The target surface in question is made mostly of helices, with short strands and loops beside them. It belongs to a CopY family transcriptional regulator from Actinomycetes, and it mixes tyrosines, threonines and a methionine with charged side chains, most of them arginines.

The target sequence, which may be one domain of the protein: MRGFGDLEAVVMDLLWSAGAPRTVRHVYEDLREQRQVAYTTVMTVMDNLHRKGWLHRQLAGRAYLYEPVRSREVYSAELMGEALAASADRTATLMHFVERMAPEEARLLRDALVQTMSEREPAGPPAPACGTDDTPRP

The starting design, a 63-residue minibinder: DIELLRRLFNELYRAFYYFFDEFFNRNDDDFFDDDDDDDDIIALFELMYYIFRDIEDIIDRLA

The predicted pose of the binder on its target:
Amino acid sequence: MRGFGDLEAVVMDLLWSAGAPRTVRHVYEDLREQRQVAYTTVMTVMDNLHRKGWLHRQLAGRAYLYEPVRSREVYSAELMGEALAASADRTATLMHFVERMAPEEARLLRDALVQTMSEREPAGPPAPACGTDDTPRP
Amino acid sequence: DIELLRRLFNELYRAFYYFFDEFFNRNDDDFFDDDDDDDDIIALFELMYYIFRDIEDIIDRLA
Repeated sequence: MRGFGDLEAVVMDLLWSAGAPRTVRHVYEDLREQRQVAYTTVMTVMDNLHRKGWLHRQLAGRAYLYEPVRSREVYSAELMGEALAASADRTATLMHFVERMAPEEARLLRDALVQTMSEREPAGPPAPACGTDDTPRP
Repeated sequence: DIELLRRLFNELYRAFYYFFDEFFNRNDDDFFDDDDDDDDIIALFELMYYIFRDIEDIIDRLA
């Protein structure tokens, strides 16, 4: 996963899949079934993810419970947006992405876009903000 | 003096990590299987670890 080290990515995936807050001990026990890992390594990774803003933690009794700040779907949407912003030609990038989609997924995307655009169009005056006050446009 | 503070902190952190590592090397299976008292000890080590991380960050920003 982009933006995460190898173990960080595994920990995030575990926490997203868990659907509930988890302690370092819970994550450690799951990880040791898959790979060799020290408890202190898992503790450090989860603390790093918290310091980076990826995890919320709250003290419950004697242990911290960690959970993702953002859903897997929100994270994935942010990655898609970053990839699109890095493109020199966003339209071409989107066309290639859509060409790879299954036909039924492309239809669902089209319907979602139509609905989203309809919900946004009746949003009052379209541009009262930056361009109308002091700055004449050339 | 920030160098002295850094050295003293590193020695303390190393001593803490040594005790923590020795505690876990007593056999992780026995440690986690014994009872809820081990959860209290683990919670204490985690809290101390987070405090040391915060102190380390402060020292690094001062240096």

Every structure here is computed, and every verdict on binding comes from evaluating a predicted interface, with nothing measured. Each mutant is built on the best design so far, called the current lead, and compared with it. At first that is the starting design, which the prediction cannot place reliably on the target.

We begin with D54V, which replaces an aspartate in the binder's second helix with a hydrophobic valine. The aspartate has no dependable contacts to describe. With D54V in place, the binder is predicted to hold the target more loosely. The mutant has no reliable placement either, so contacts cannot explain the loss, and the swap is dropped.

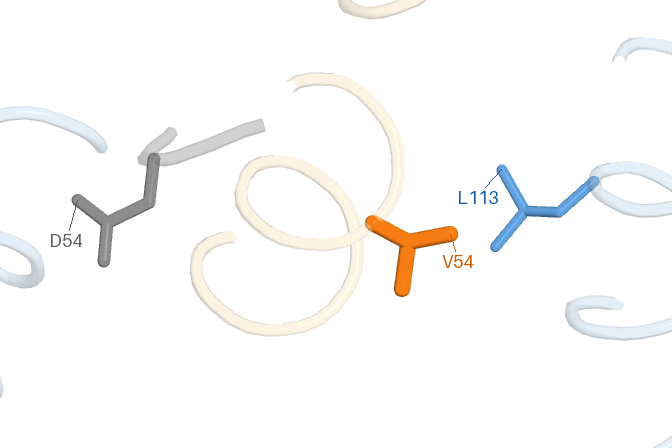
D54V near target L113, with the old binder laid onto the new pose; in the close-ups the old side chain is gray, the new one orange and target residues blue. Only one of the repeated predictions is pictured each time, with dashes for its possible hydrogen bonds; the text follows the consensus of the predictions, so the two can differ.

F20L trades an aromatic ring in the first helix for a smaller aliphatic side chain. What F20 touches is unknown at this stage. In this mutant, the predicted bond with the target is about as strong as in the current lead. Its position on the target stays uncertain, and F20 is retained.

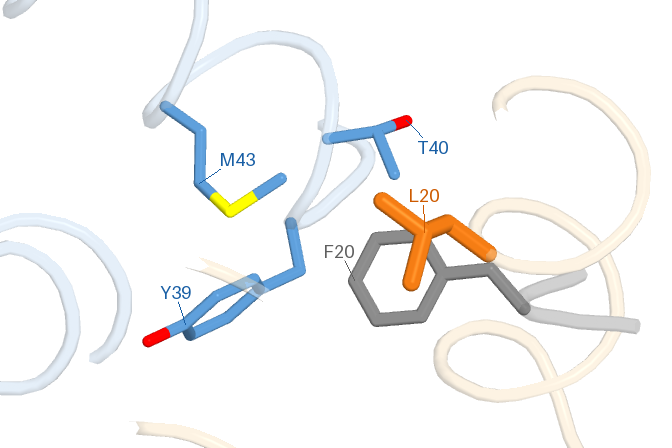
F20L with target Y39, T40 and M43.

R53P puts proline into the second helix, in place of an arginine with no established partner. The modelled interaction with the target is weakened, and the swap is set aside. There is no trustworthy complex to inspect, but proline lacks a backbone amide hydrogen and commonly distorts helices, which may contribute.

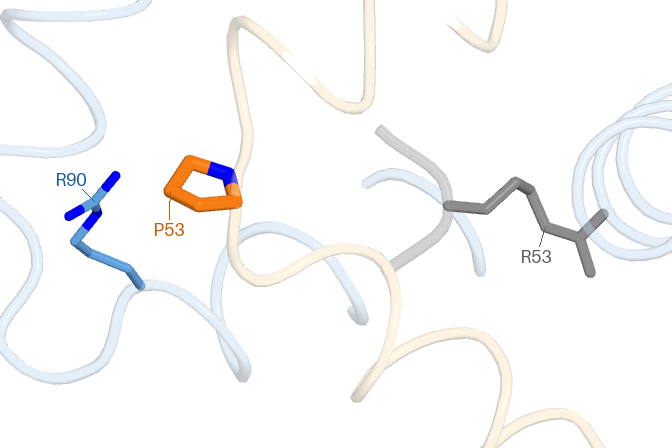
R53P near target R90, with the old binder laid onto the new pose.

The next mutant pairs D29S in the first helix with E46Y in the second, removing two negative charges whose partners, if any, are unknown. Versus the current lead, it is predicted to be the weaker binder. It too lacks a settled orientation, and we cannot divide the blame between the swaps. Neither is kept.

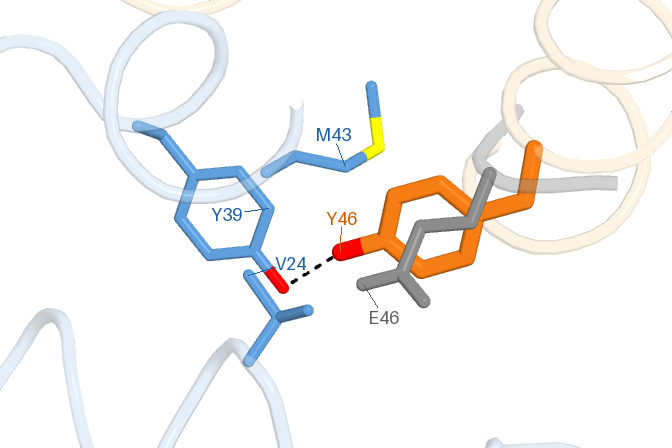
E46Y with target V24, Y39 and M43.

Y17N replaces a large aromatic residue in the first helix, again without defined contacts, with a small amide. Think of it as a neutral swap for predicted binding. The complex remains unresolved, and the lead is unchanged.

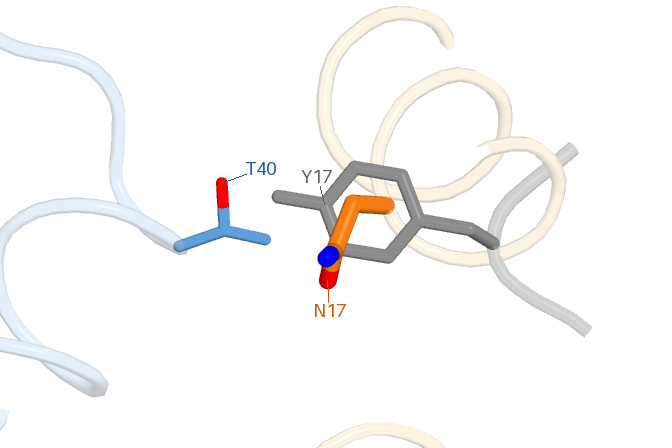
Y17N with target T40.

Y50K exchanges a tyrosine in the second helix, whose partners are also unknown, for a flexible, positively charged lysine. Once this swap is made, the binder is expected to grip the target less tightly. No credible arrangement emerges to show why, and Y50 stays.

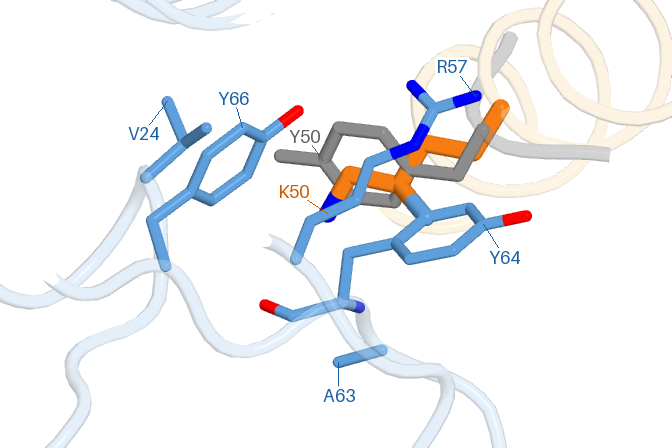
Y50K with target V24, R57, A63, Y64 and Y66, the old binder laid onto the new pose.

Y17F returns to the still unplaced tyrosine 17 and removes only its hydroxyl. The computed bond with the target is about as strong as in the current lead, and the swap is not taken up. Neither asparagine nor phenylalanine makes much difference here, but a design that cannot be placed tells us little about what a position needs.

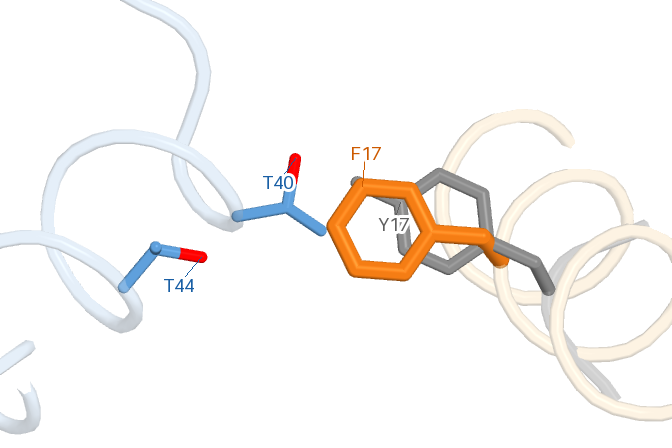
Y17F with target T40 and T44.

L47E introduces a negative charge into the second helix, at a leucine with no assignable contacts. In this mutant, the predicted interaction with the target is strengthened. The binder now takes a well-defined position, with its E47 forming a salt bridge to R62 in a target loop. A plausible reading is that pairing a carboxylate with this arginine helps select one orientation, something leucine cannot do by charge. The L47E mutant becomes the current lead.

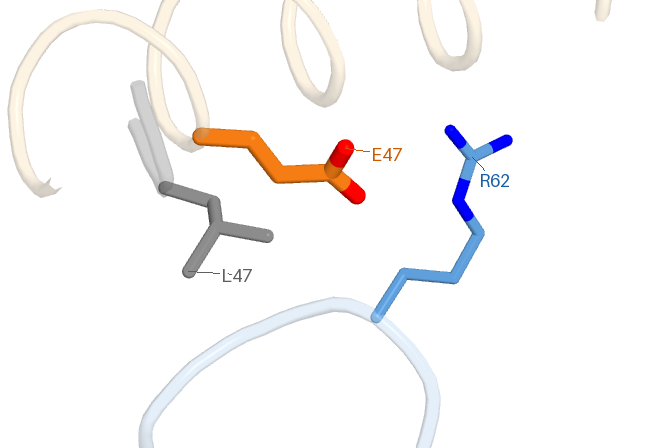
L47E with target R62.

Now take Y50Q with R53L, both in the second helix. Binder Y50 rests against target D47, R57 and Y64 and hydrogen-bonds to Y66. Binder R53 forms a salt bridge with target D47 and a hydrogen bond with N48, while lying against the like-charged R51. Versus the current lead, this mutant is predicted to be a far weaker binder. It loses its defined placement and is discarded. Removing a broad ring and a charge pair together probably strips too much from the area around target D47, though their separate costs are unknown.

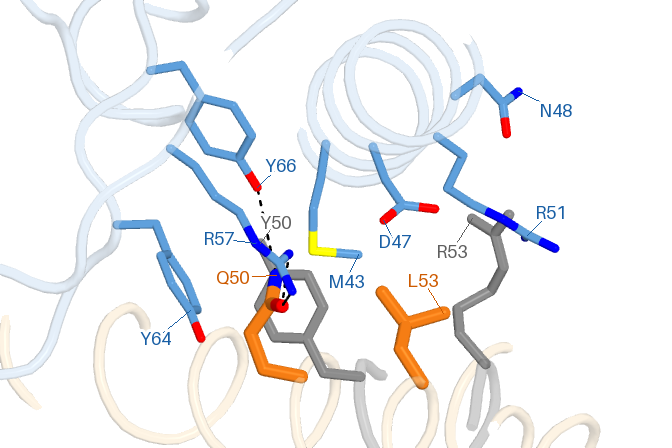
Y50Q and R53L with target M43, D47, N48, R51, R57, Y64 and Y66.

Y49R changes the neighboring tyrosine, which lies on target M43, T44 and D47 and hydrogen-bonds to that aspartate. Think of it as a large downgrade to predicted binding. The complex can no longer be modelled with confidence, and Y49 stays. An arginine might seem a natural partner for target D47, but the methionine and threonine beside it probably suit a flat, uncharged ring better. A nearby opposite charge is not enough to justify a swap.

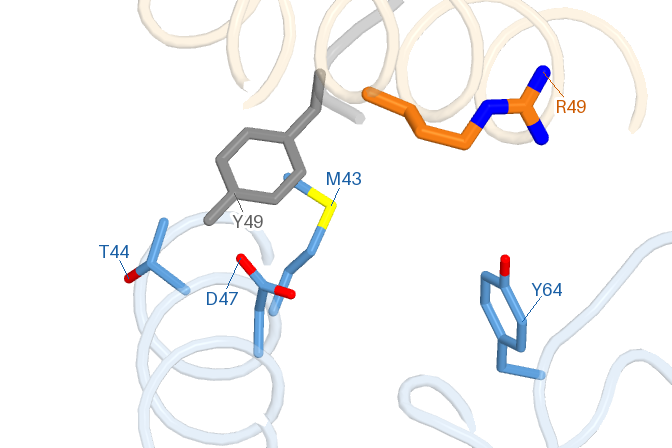
Y49R with target M43, T44, D47 and Y64, the mutant laid onto the earlier design's pose.

A43Q and E46K come together in the second helix. Binder A43 sits against target R62, while E46 hydrogen-bonds to target Y39 and touches both Y39 and M43. With both swaps in place, the binder is predicted to hold the target much more loosely. Its placement becomes uncertain again, and both are rejected. Glutamine may crowd R62, or reversing the charge at 46 may spoil the fit with Y39; this mutant cannot distinguish the two.

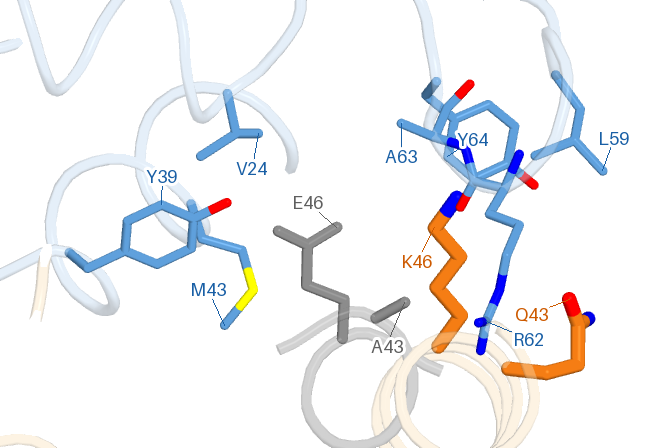
E46K and A43Q with target V24, Y39, M43, L59, R62, A63 and Y64.

Y50F removes the hydroxyl through which binder Y50 bonds to target Y66, leaving the ring that meets D47, R57 and Y64. The modelled bond with the target is about as strong as in the current lead. Phenylalanine keeps those ring contacts and gives up the hydrogen bond, which suggests that the ring does most of the work. That fits the losses seen with lysine and glutamine here, although glutamine came with a second swap. The lead keeps Y50.

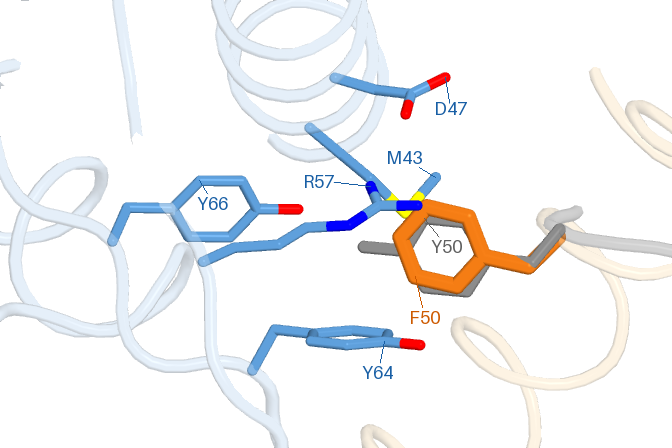
Y50F with target M43, D47, R57, Y64 and Y66.

F24V shrinks a first-helix residue that lies against target Y28 and Y39. The predicted interaction with the target is strengthened. Binder V24 still touches Y39 but no longer Y28, so the contacts alone do not explain the gain. Perhaps the smaller side chain lets the helix sit more comfortably beside the two tyrosines. F24V joins L47E in the current lead.

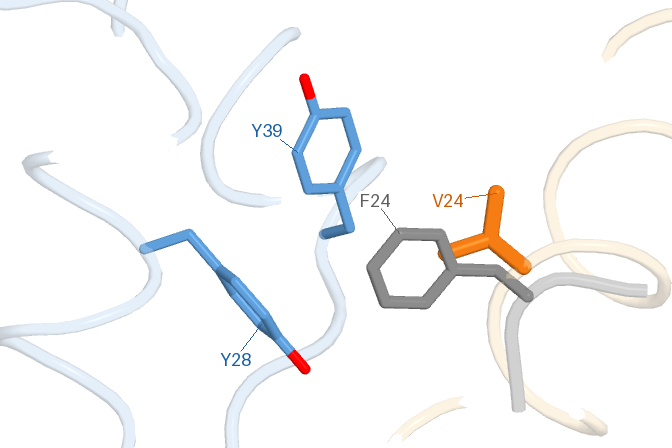
F24V with target Y28 and Y39.

Y17A and Y49F alter one tyrosine in each helix. Binder Y17 leans on target T40 and hydrogen-bonds to its backbone and to T44. Binder Y49 now touches target M43 and D47 and hydrogen-bonds to the latter. Versus the current lead, this mutant is predicted to be a far stronger binder, and both swaps are carried forward.

A17 still touches target T40, and F49 covers M43 and T44. Elsewhere, binder D21 gains hydrogen bonds to the backbone of target Y39 and T40, and binder V24 reaches Y28. Some contacts lapse: binder F32's backbone bond to target R25, I42's contact with Y39, and R53's packing against R51. One inference is that trimming residue 17 lets the first helix settle so that D21 meets the backbone, while phenylalanine preserves the ring at 49. Neither swap is tested alone, so the credit belongs to the pair.

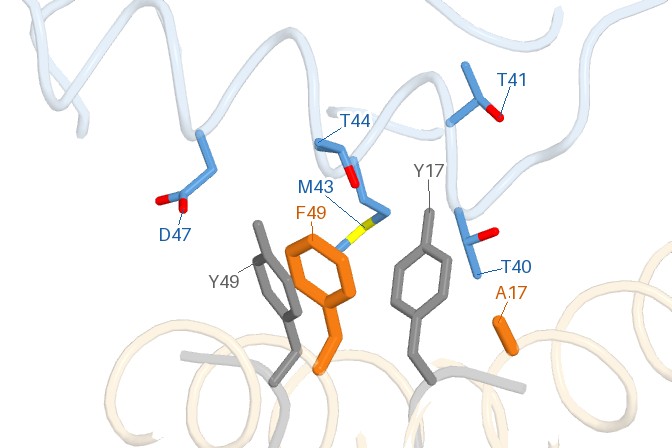
Y49F and Y17A with target T40, T41, M43, T44 and D47.

D21F with R53A changes a charged residue in each helix. Binder D21 bonds to the backbone of target Y39 and T40 and to the T40 side chain. R53 lies along target D47 in a salt bridge, hydrogen-bonds to N48 and, through backbone, to R51, whose positive charge is close by. Think of this pair as a large downgrade to predicted binding. No dependable placement survives, and the lead stands. Neither new side chain can hydrogen-bond, and phenylalanine may also be too bulky so near the target backbone, but either swap could dominate.

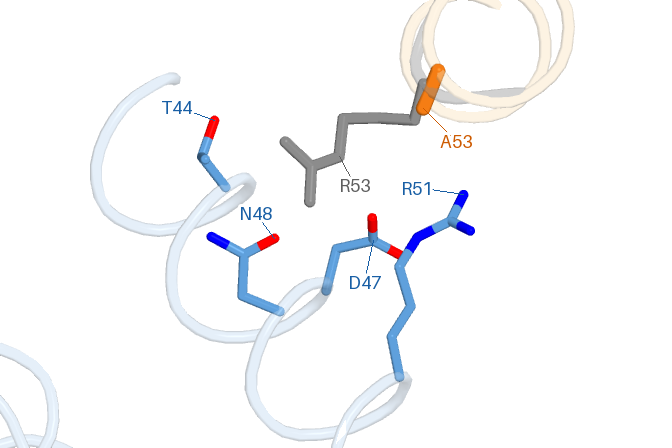
R53A with target T44, D47, N48 and R51.

F31L with R53K is a chemically milder pair. Binder F31, at the end of the first helix, touches target R25 and Y39, and R53 has the partners just described. With both swaps made, the binder is expected to hold the target about as before. L31 makes no consistent contact, and K53 merely lies against target D47, without the arginine's salt bridge or hydrogen bonds. Binder F49 gains contact with D47, while D54 loses its salt bridge to target R51. Those particular bonds therefore seem dispensable, at least in this combination; a long, positive side chain at 53 may be enough. Neither swap is adopted.

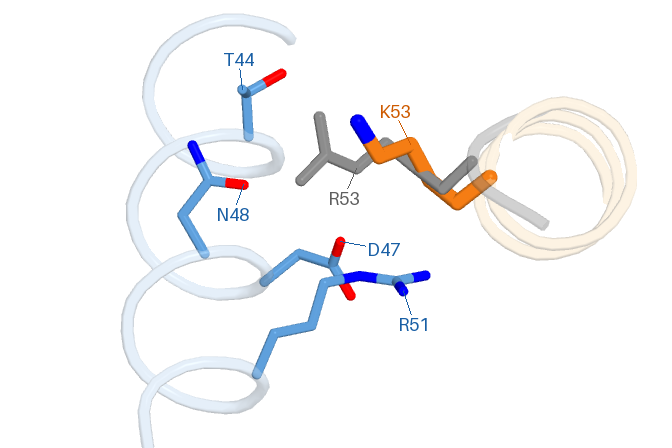
R53K with target T44, D47, N48 and R51.

F31Y adds a hydroxyl to the ring that meets target R25 and Y39. The computed bond with the target is about as strong as in the current lead. Y31 only grazes target E29 and R32, and binder D28 picks up a hydrogen bond to target Y28. Together with the leucine result, this suggests that position 31 is tolerant. F31 remains.

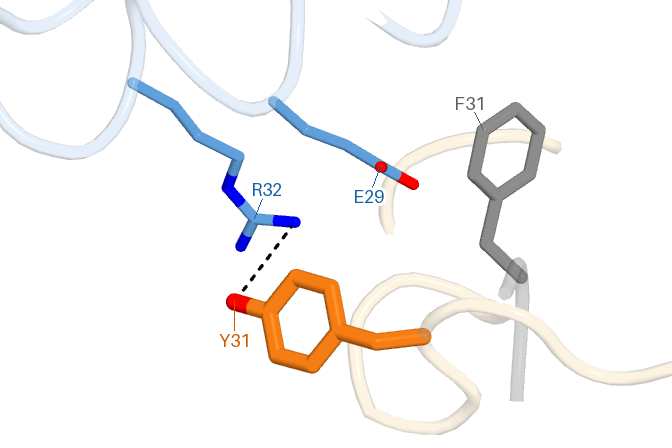
F31Y with target E29 and R32, the old binder laid onto the new pose.

D21T with F32L shortens the aspartate that bonds to target Y39 and T40, and replaces a loop phenylalanine that rests on target R25, Y28 and E29. The predicted interaction with the target is weakened. T21 only brushes target A38 and T40, L32 has no lasting contact, and binder A17 loses touch with T40. Threonine probably cannot reproduce the carboxylate's hydrogen bonds, and leucine may not reach as the ring does. The costs cannot be separated, and both swaps are dropped.

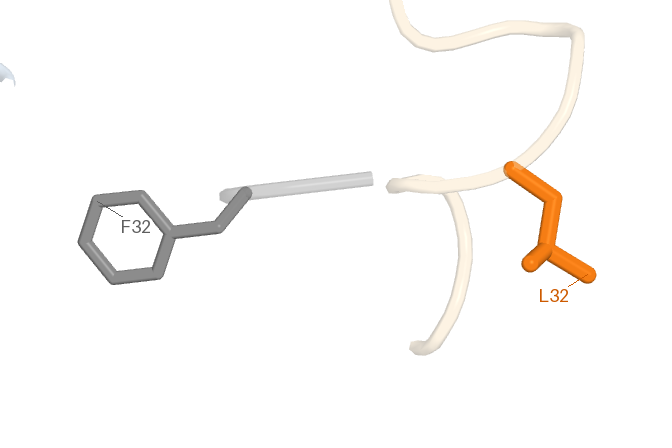
F32L, with the old binder laid onto the new pose and no target residue close enough to draw.

The best design overall carries Y17A, F24V, L47E and Y49F. It is predicted to bind far better than the starting design, with a confidently modelled interface.

Its sequence: DIELLRRLFNELYRAFAYFFDEFVNRNDDDFFDDDDDDDDIIALFEEMFYIFRDIEDIIDRLA

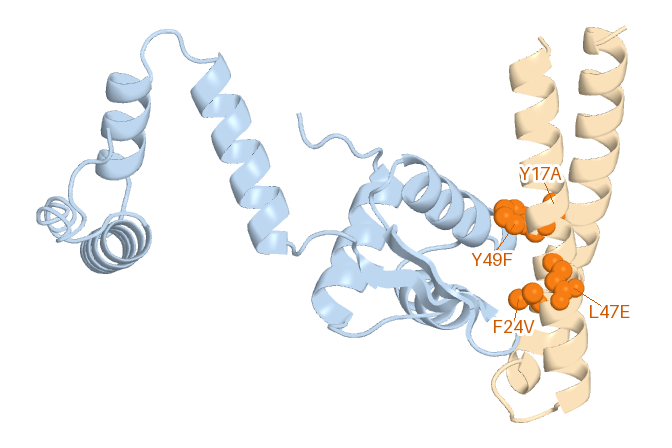
The whole final complex, with the target pale blue, the binder pale orange and side chains that differ from the start as orange spheres.

What does this target want from a binder? Around target Y28, Y39 and T40, the predictions favor compact residues at binder positions 17 and 24, alanine and valine, with an aspartate at 21 to meet the target backbone. Binder F20 also covers Y39 and T40, E46 bonds to Y39, and loop residue F32 lies across R25, Y28 and E29. Over target M43, T44, D47 and Y64, they favor aromatic rings at 49 and 50, whose hydroxyls appear optional, and arginine or lysine at 53.

Around this core, the favored design answers the target's arginines with aspartates: binder D28 pairs with target R32, D39 with R25, D40 with R62, and D54 and D57 with R51. Glutamate is favored over leucine at 47, even though its early salt bridge to R62 is not among the final contacts.

The predictions argue against a positive charge at 49 or 50, proline at 53 and valine at 54. They also discourage replacing D21, E46 or F32, enlarging A43, or putting a nonpolar residue at 53, though those warnings rest on paired swaps. Above all, they favor fit over sheer contact: a smaller side chain, or one with fewer hydrogen bonds, can belong to the better design.